# Redesigning a minibinder against a winged helix-turn-helix protein

The target was a bacterial winged helix-turn-helix domain-containing protein.

Target sequence: MHMKTGEMAGEIWQALSSKGPLTLSTLMNETEEDYTVLLMGLGWLLREDKIKVEKKGKAWSISLK

Starting binder sequence: SREELKKELEEAKKEIEKVMPPEEIERIISTIKRLIREGKEDELKEFLERELDRFSDEHPEIDPKTTIIFFATLVAIAIVELEEEEEQ

Modelled complex:
């Protein structure tokens, strides 16, 4: 569990670093990994204050701080 | 350690209980566990997407960061419970 979560957090961070802000929906499609691992990776980054989340209309936007 | 993680998750669950009824929390955790056990990854994704959006719509006062942390917590609890069941 922790190894997969840490690896996913790194993948999310790299995607945001190279592509800028992404929606939750786009992250889901690009990783094609388990949605549970994605949410835990996002939780990890949020607890470490590495990313921010905004609700823009109906979209969940994720970006680096 | 697993015990430290469980302690952190129980503390985080108490924060969720302030805004979500206990029976709803247990329904979400139980559903996650069932769908994982049955290997239904597409259904699990759809379930979590629906619950995340529903919670956000019902609680506009809760910032999006907190909402994601809440659901990450519920997912983590479900996984720890499944892992403990496999070790018996």
């Amino acid at each position: 569990m922790h190894m997969k979560t840490g690896e996913m957090a790194g993948e999310i961070w790299q995607a945001l670093s190279s592509k800028g802000p992404l929606t939750l929906s786009t992250l889901m499609n690009e990783t094609e990994e388990d949605y549970t691992v994605l949410l835990m990776g996002l939780g990890w980054l949020l607890r470490e204050d590495k990313i921010k989340v905004e609700k823009k209309g109906k979209a969940w936007s994720i970006s680096l701080k | 350690s697993r015990e430290e993680l469980k302690k952190e998750l129980e503390e985080a669950k108490k924060e969720i209980e302030k805004v979500m009824p206990p029976e709803e929390i247990e329904r979400i955790i139980s559903t996650i566990k069932r769908l994982i056990r049955e290997g239904k990854e597409d259904e699990l994704k759809e379930f979590l997407e629906r619950e995340l959006d529903r919670f956000s719509d019902e609680h506009p006062e809760i910032d999006p960061k907190t909402t994601i942390i809440f659901f990450a917590t519920l997912v983590a609890i479900a996984i720890v419970e499944l892992e403990e069941e496999e070790e018996q």

All structures and binding effects described here are computed predictions, not measurements.

## Binder helices 3 and 4

The first design changed binder glutamate 83 to arginine. Once this mutation was made, the binder was predicted to bind about as before. Either side chain, on helix 4, only grazed target Met1, and a new salt bridge between binder Asp53 and target Lys55 brought no evident benefit. The starting binder remained the incumbent, the best design so far and the basis for the next.

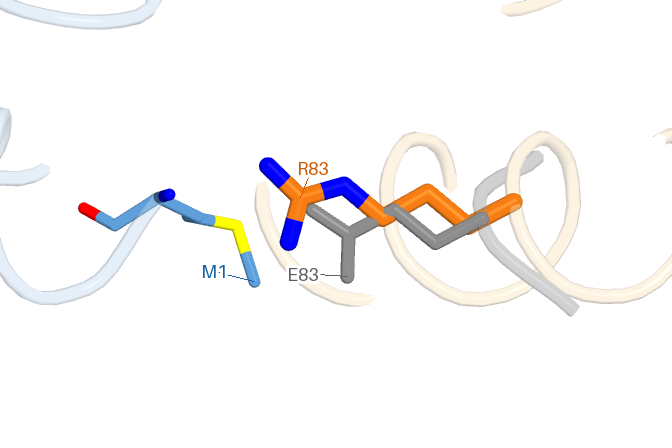
Glutamate 83 to arginine beside target Met1, with the old side chain gray, the new one orange and the target blue. In every panel, a dashed line is a polar contact in that particular model; the description keeps to bonds found in a majority of the models.

The second design changed leucine 48 to tyrosine and aspartate 53 to arginine, both on helix 3. Here the pair sharply lowered predicted binding and was discarded. Binder Leu48 had rested against target Tyr35 and Leu39, and binder Asp53 had hydrogen-bonded to target Trp60. The binder now docked differently, with its tyrosine against target Thr36, Leu39 and Met40 and its arginine lacking a lasting partner.

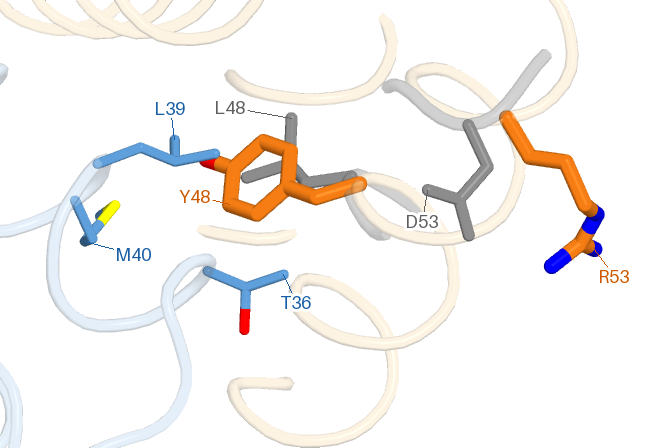
Leucine 48 to tyrosine and aspartate 53 to arginine, with the old binder overlaid on the new pose, near target Thr36, Leu39 and Met40.

Modeling suggested that, upon mutation of lysine 65 to arginine on helix 4, the binder gained affinity. The lysine had touched target Leu46 and formed a salt bridge with target Asp49, but lay near the target's own Lys65. Arginine gave up the bridge, kept the Leu46 contact and hydrogen-bonded to that residue's backbone. Relief of repulsion between the two positive charges may explain the gain. This design became the incumbent.

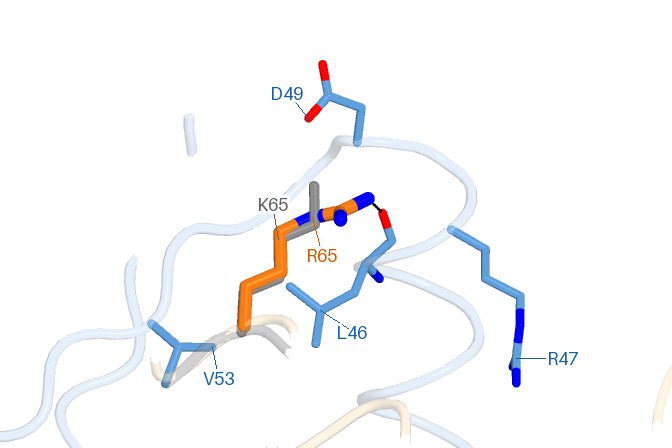
Lysine 65 to arginine, with target Leu46, Arg47, Asp49 and Val53.

## Around target Arg47 and Trp60

Once alanine 12 to arginine and proline 64 to alanine were introduced together, the binder was predicted to bind more tightly. On helix 1, Ala12 had made no stable contact, whereas Arg12 lay against target Arg47 despite their like charges. On helix 4, Ala64 kept proline's contacts with target Val53, Glu54 and Trp60 but lost Lys55. Binder Ile69 also reached target Arg47. Neither mutation could be credited alone, and both were carried forward.

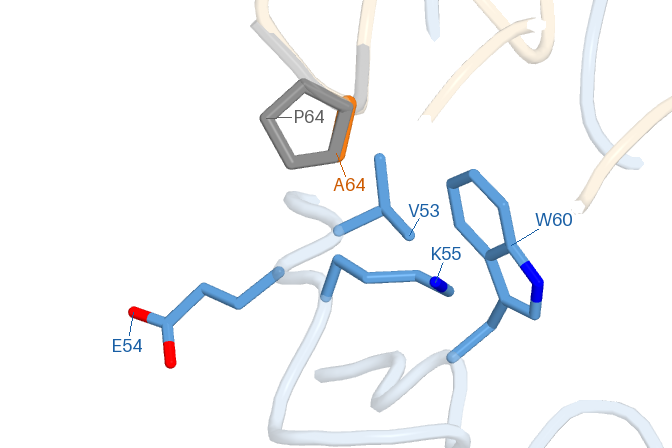
Proline 64 to alanine, with target Val53, Glu54, Lys55 and Trp60.

The next design changed aspartate 53 to phenylalanine and alanine 76 to methionine. Here the mutations greatly lowered predicted binding and were dropped. Phenylalanine could not supply aspartate's hydrogen bond to target Trp60, and methionine added bulk where helix 4 had skimmed target Met1 and Met40. The binder could not be placed reliably, so the cause remained uncertain.

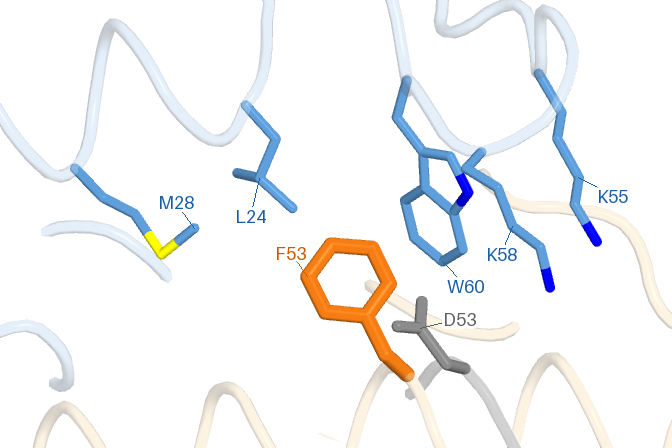
Aspartate 53 to phenylalanine, with target Leu24, Met28, Lys55, Lys58 and Trp60.

Modeling suggested that, upon mutation of glutamate 8 to isoleucine and alanine 64 to leucine, the binder lost much of its affinity. Glu8, on binder helix 1, had only brushed target Arg47, while Ala64 had nestled against the target's strands. Leucine may have been too large there, but no dependable binding geometry emerged to check this. The incumbent stayed.

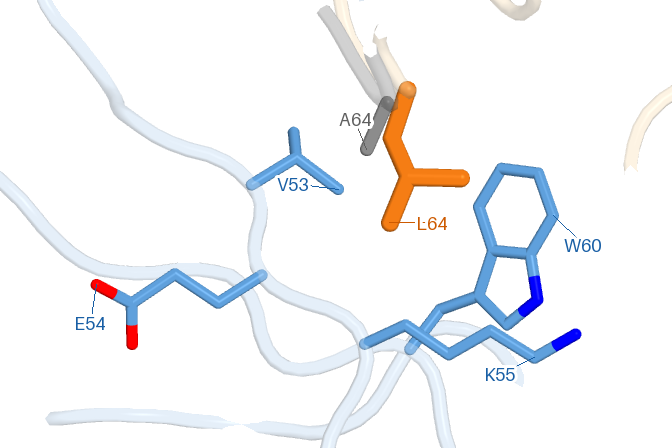
Alanine 64 to leucine, with target Val53, Glu54, Lys55 and Trp60.

Once glutamate 8 to valine was introduced alone, the binder was expected to bind much as before. Valine lost the faint contact with target Arg47, suggesting that the glutamate had contributed little despite its complementary charge. The mutation was not kept.

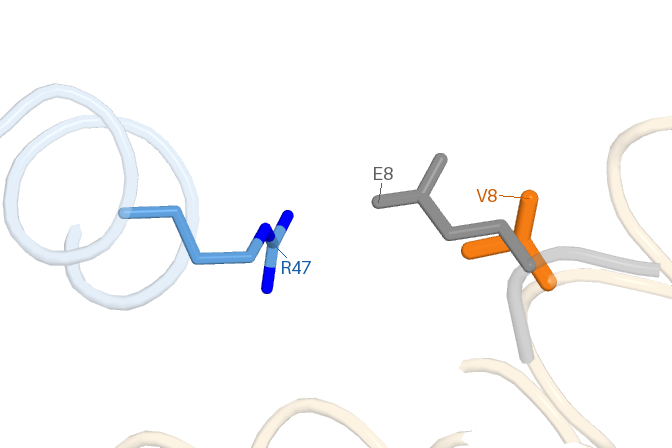
Glutamate 8 to valine, with target Arg47.

## The target's helical face and neighboring strands

Another design combined glutamate 49 to aspartate with alanine 72 to tyrosine. Here the pair lowered predicted binding severely and was set aside. Binder Glu49 had leaned on target Tyr35, and Ala72, on helix 4, had lightly touched target Leu39, Met40 and Gly43. The shorter acid may have lost its reach, or the ring may have wedged the helices apart; the modeled complex was too uncertain to tell.

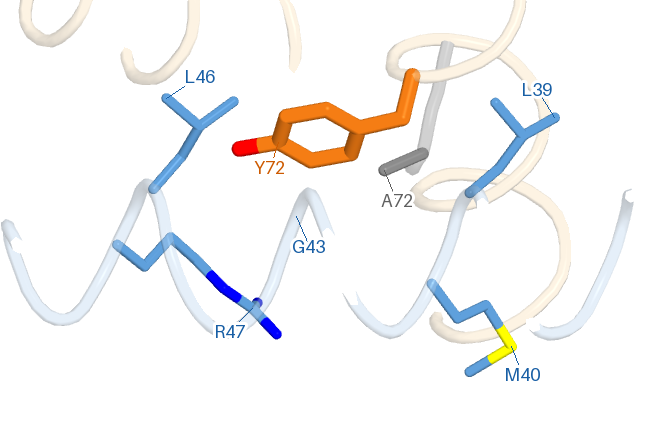
Alanine 72 to tyrosine, with target Leu39, Met40, Gly43, Leu46 and Arg47.

Modeling suggested that, upon mutation of alanine 64 to tryptophan, the binder suffered a large loss of affinity. Alanine had fitted against target Val53, Glu54 and Trp60, but the binder now sat differently and its tryptophan found no consistent partner. The site apparently lacked room for so large a ring, and alanine was retained.

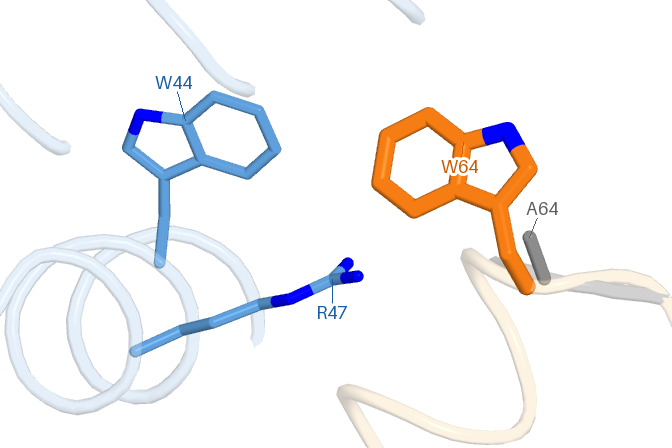
Alanine 64 to tryptophan, with the old binder overlaid on the new pose, and target Trp44 and Arg47.

Once leucine 48 to tyrosine was introduced by itself, the binder was predicted to bind far more loosely. Tyrosine preserved the contacts with target Tyr35 and Leu39 and added a hydrogen bond to target Thr36. However, binder Leu44 parted from Thr36, and binder Ile79 from target Met40. The ring probably disturbed more packing than its hydrogen bond repaid, and the incumbent stood.

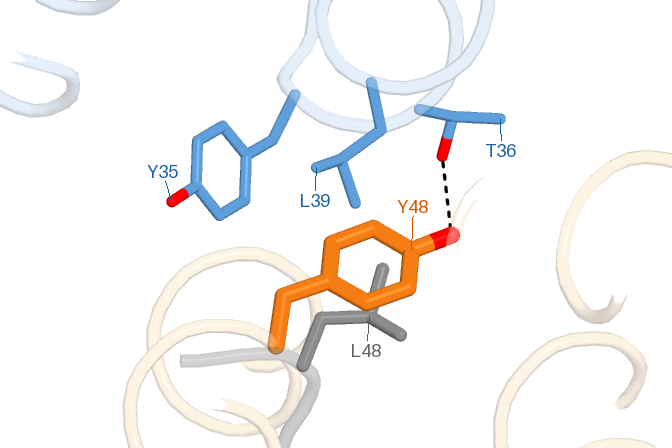
Leucine 48 to tyrosine, with target Tyr35, Thr36 and Leu39.

The following design changed arginine 65 to alanine. Here the mutation kept predicted binding roughly steady. Alanine still touched target Leu46 but lost the backbone hydrogen bond, and binder Ile68 slipped off target Val53. The earlier gain therefore seemed to owe more to removing lysine than to arginine's hydrogen bond. The incumbent kept Arg65.

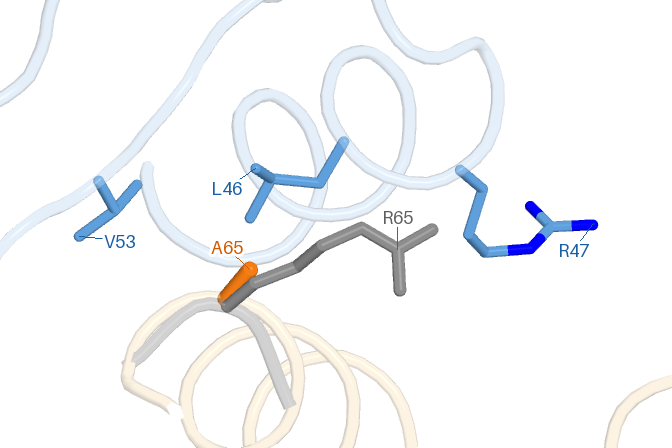
Arginine 65 to alanine, with target Leu46, Arg47 and Val53.

Modeling suggested that, upon mutation of leucine 48 to glutamine and alanine 72 to isoleucine, the binder lost a great deal of affinity. Glutamine traded a nonpolar contact with target Leu39 for a hydrogen bond to target Thr36. Isoleucine pressed on target Leu39, Leu42 and Gly43, a surface alanine had scarcely met. Binder Asp57 gained salt bridges to target Lys55 and Lys58, but binder Arg12, Leu44 and Ile68 lost target Arg47, Thr36 and Leu46, respectively. Polarity or crowding could have been responsible, and both mutations were dropped.

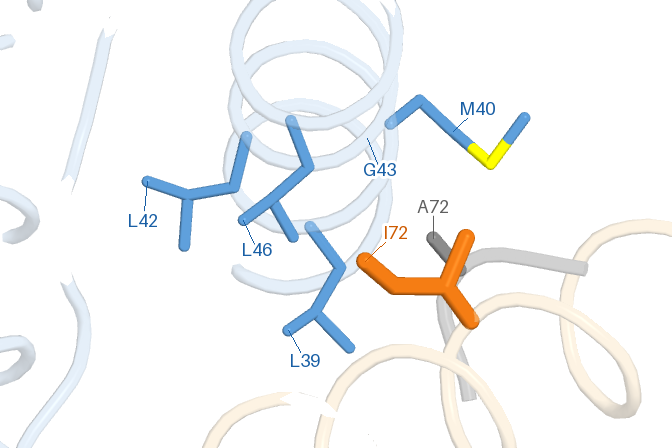
Alanine 72 to isoleucine, with target Leu39, Met40, Leu42, Gly43 and Leu46.

## From target Glu33 across to Trp60

Once glutamate 41 to proline was introduced on helix 3, the binder was predicted to bind more tightly. Glutamate had had no regular partner, whereas proline settled against target Glu33. Binder Lys45 gained a hydrogen bond to target Asn29, and binder Glu49 and Ala76 met target Met28 and Met40, respectively, while some packing on target Tyr35 and Thr36 was lost. Removing a negative charge near Glu33, or stiffening the backbone, may have reseated the helix. This design became the incumbent.

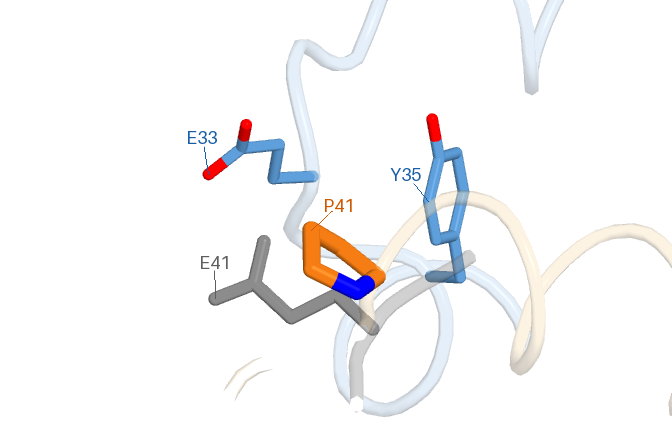
Glutamate 41 to proline, with target Glu33 and Tyr35.

Next came proline 41 to leucine with alanine 76 to leucine. Here the pair lowered predicted binding and was not kept. Binder Leu41 merely grazed target Asp34 instead of resting on Glu33, and the recently gained contacts with target Asn29 and Met28 disappeared. Binder Leu76 reached target Met1 as well as Met40, and binder Glu8 formed a salt bridge with target Arg47, apparently without compensating. The two mutations' effects could not be separated.

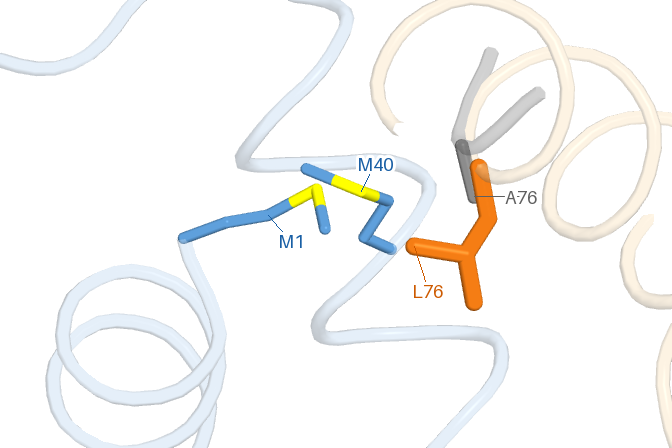
Alanine 76 to leucine, with target Met1 and Met40.

Modeling suggested that, upon mutation of leucine 48 to alanine, the binder retained about the same affinity. Leucine had packed against target Leu39, while alanine hardly reached it or target Met28. Binder Phe71 now met Leu39, and binder Ile36 and Pro41 met target Thr36 and Tyr35, respectively, perhaps making up the difference. The incumbent was unchanged.

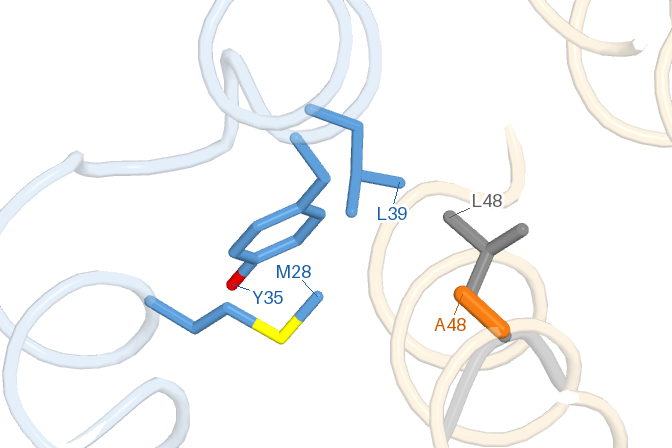
Leucine 48 to alanine, with target Met28, Tyr35 and Leu39.

Once alanine 64 to methionine was introduced, the binder was predicted to bind much more loosely. Methionine held on to target Val53 and Trp60 but lost Glu54. Despite some new packing elsewhere, binder Pro41, Ser56 and Ala76 separated from target Glu33, Trp60 and Met40, respectively. Even flexible bulk seemed to displace the binder, and the mutation was rejected.

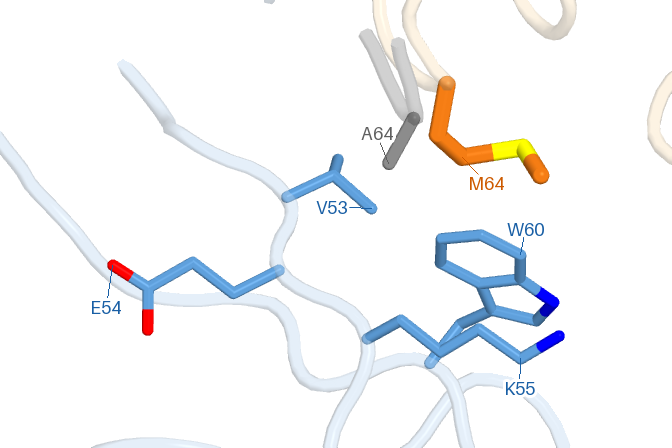
Alanine 64 to methionine, with target Val53, Glu54, Lys55 and Trp60.

## The whole interface

The best design combined alanine 12 to arginine, glutamate 41 to proline, proline 64 to alanine and lysine 65 to arginine. Its interface was modeled with confidence, and its predicted binding was far better than the starting binder's.

Final binder sequence: SREELKKELEERKKEIEKVMPPEEIERIISTIKRLIREGKPDELKEFLERELDRFSDEHPEIDARTTIIFFATLVAIAIVELEEEEEQ

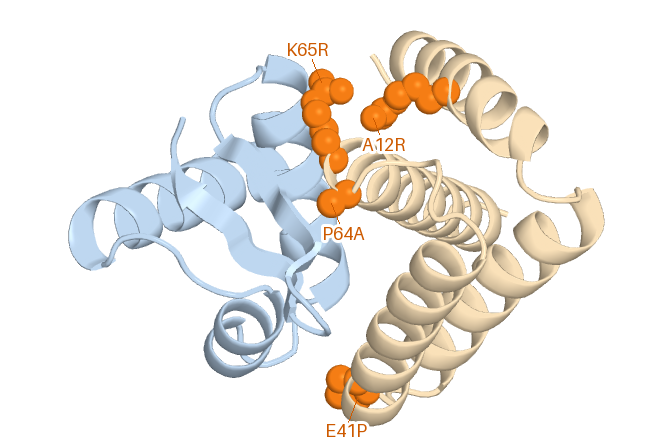
The final complex, with the target pale blue, the binder pale orange and the mutated side chains as orange spheres.

The predictions favored a largely nonpolar helix 4, with binder Ile68 and Ile69 over target Leu46, and binder Val75, Ala76, Ile79 and Val80 covering target Thr36, Met40 and Met1. Binder Leu52, Ser56 and Thr67 surrounded target Trp60, with binder Asp53 supplying a hydrogen bond. Most of these positions were never varied, so their roles rested on modeled contacts alone.

Among the binder positions varied, the predictions favored proline at 41, a compact residue at 64, arginine or alanine rather than lysine at 65, and leucine or alanine at 48. Arginine at 12 was supported only alongside alanine at 64, and the single mutations at 8 and 83 mattered little. The clearest things to avoid were tyrosine at 48 and large side chains at 64. Enlarging 72 or 76 and replacing Asp53 also looked risky, although these were tested only in pairs. Overall, preserving the close fit of the binder's helices appeared to matter more than adding a hydrogen bond or salt bridge.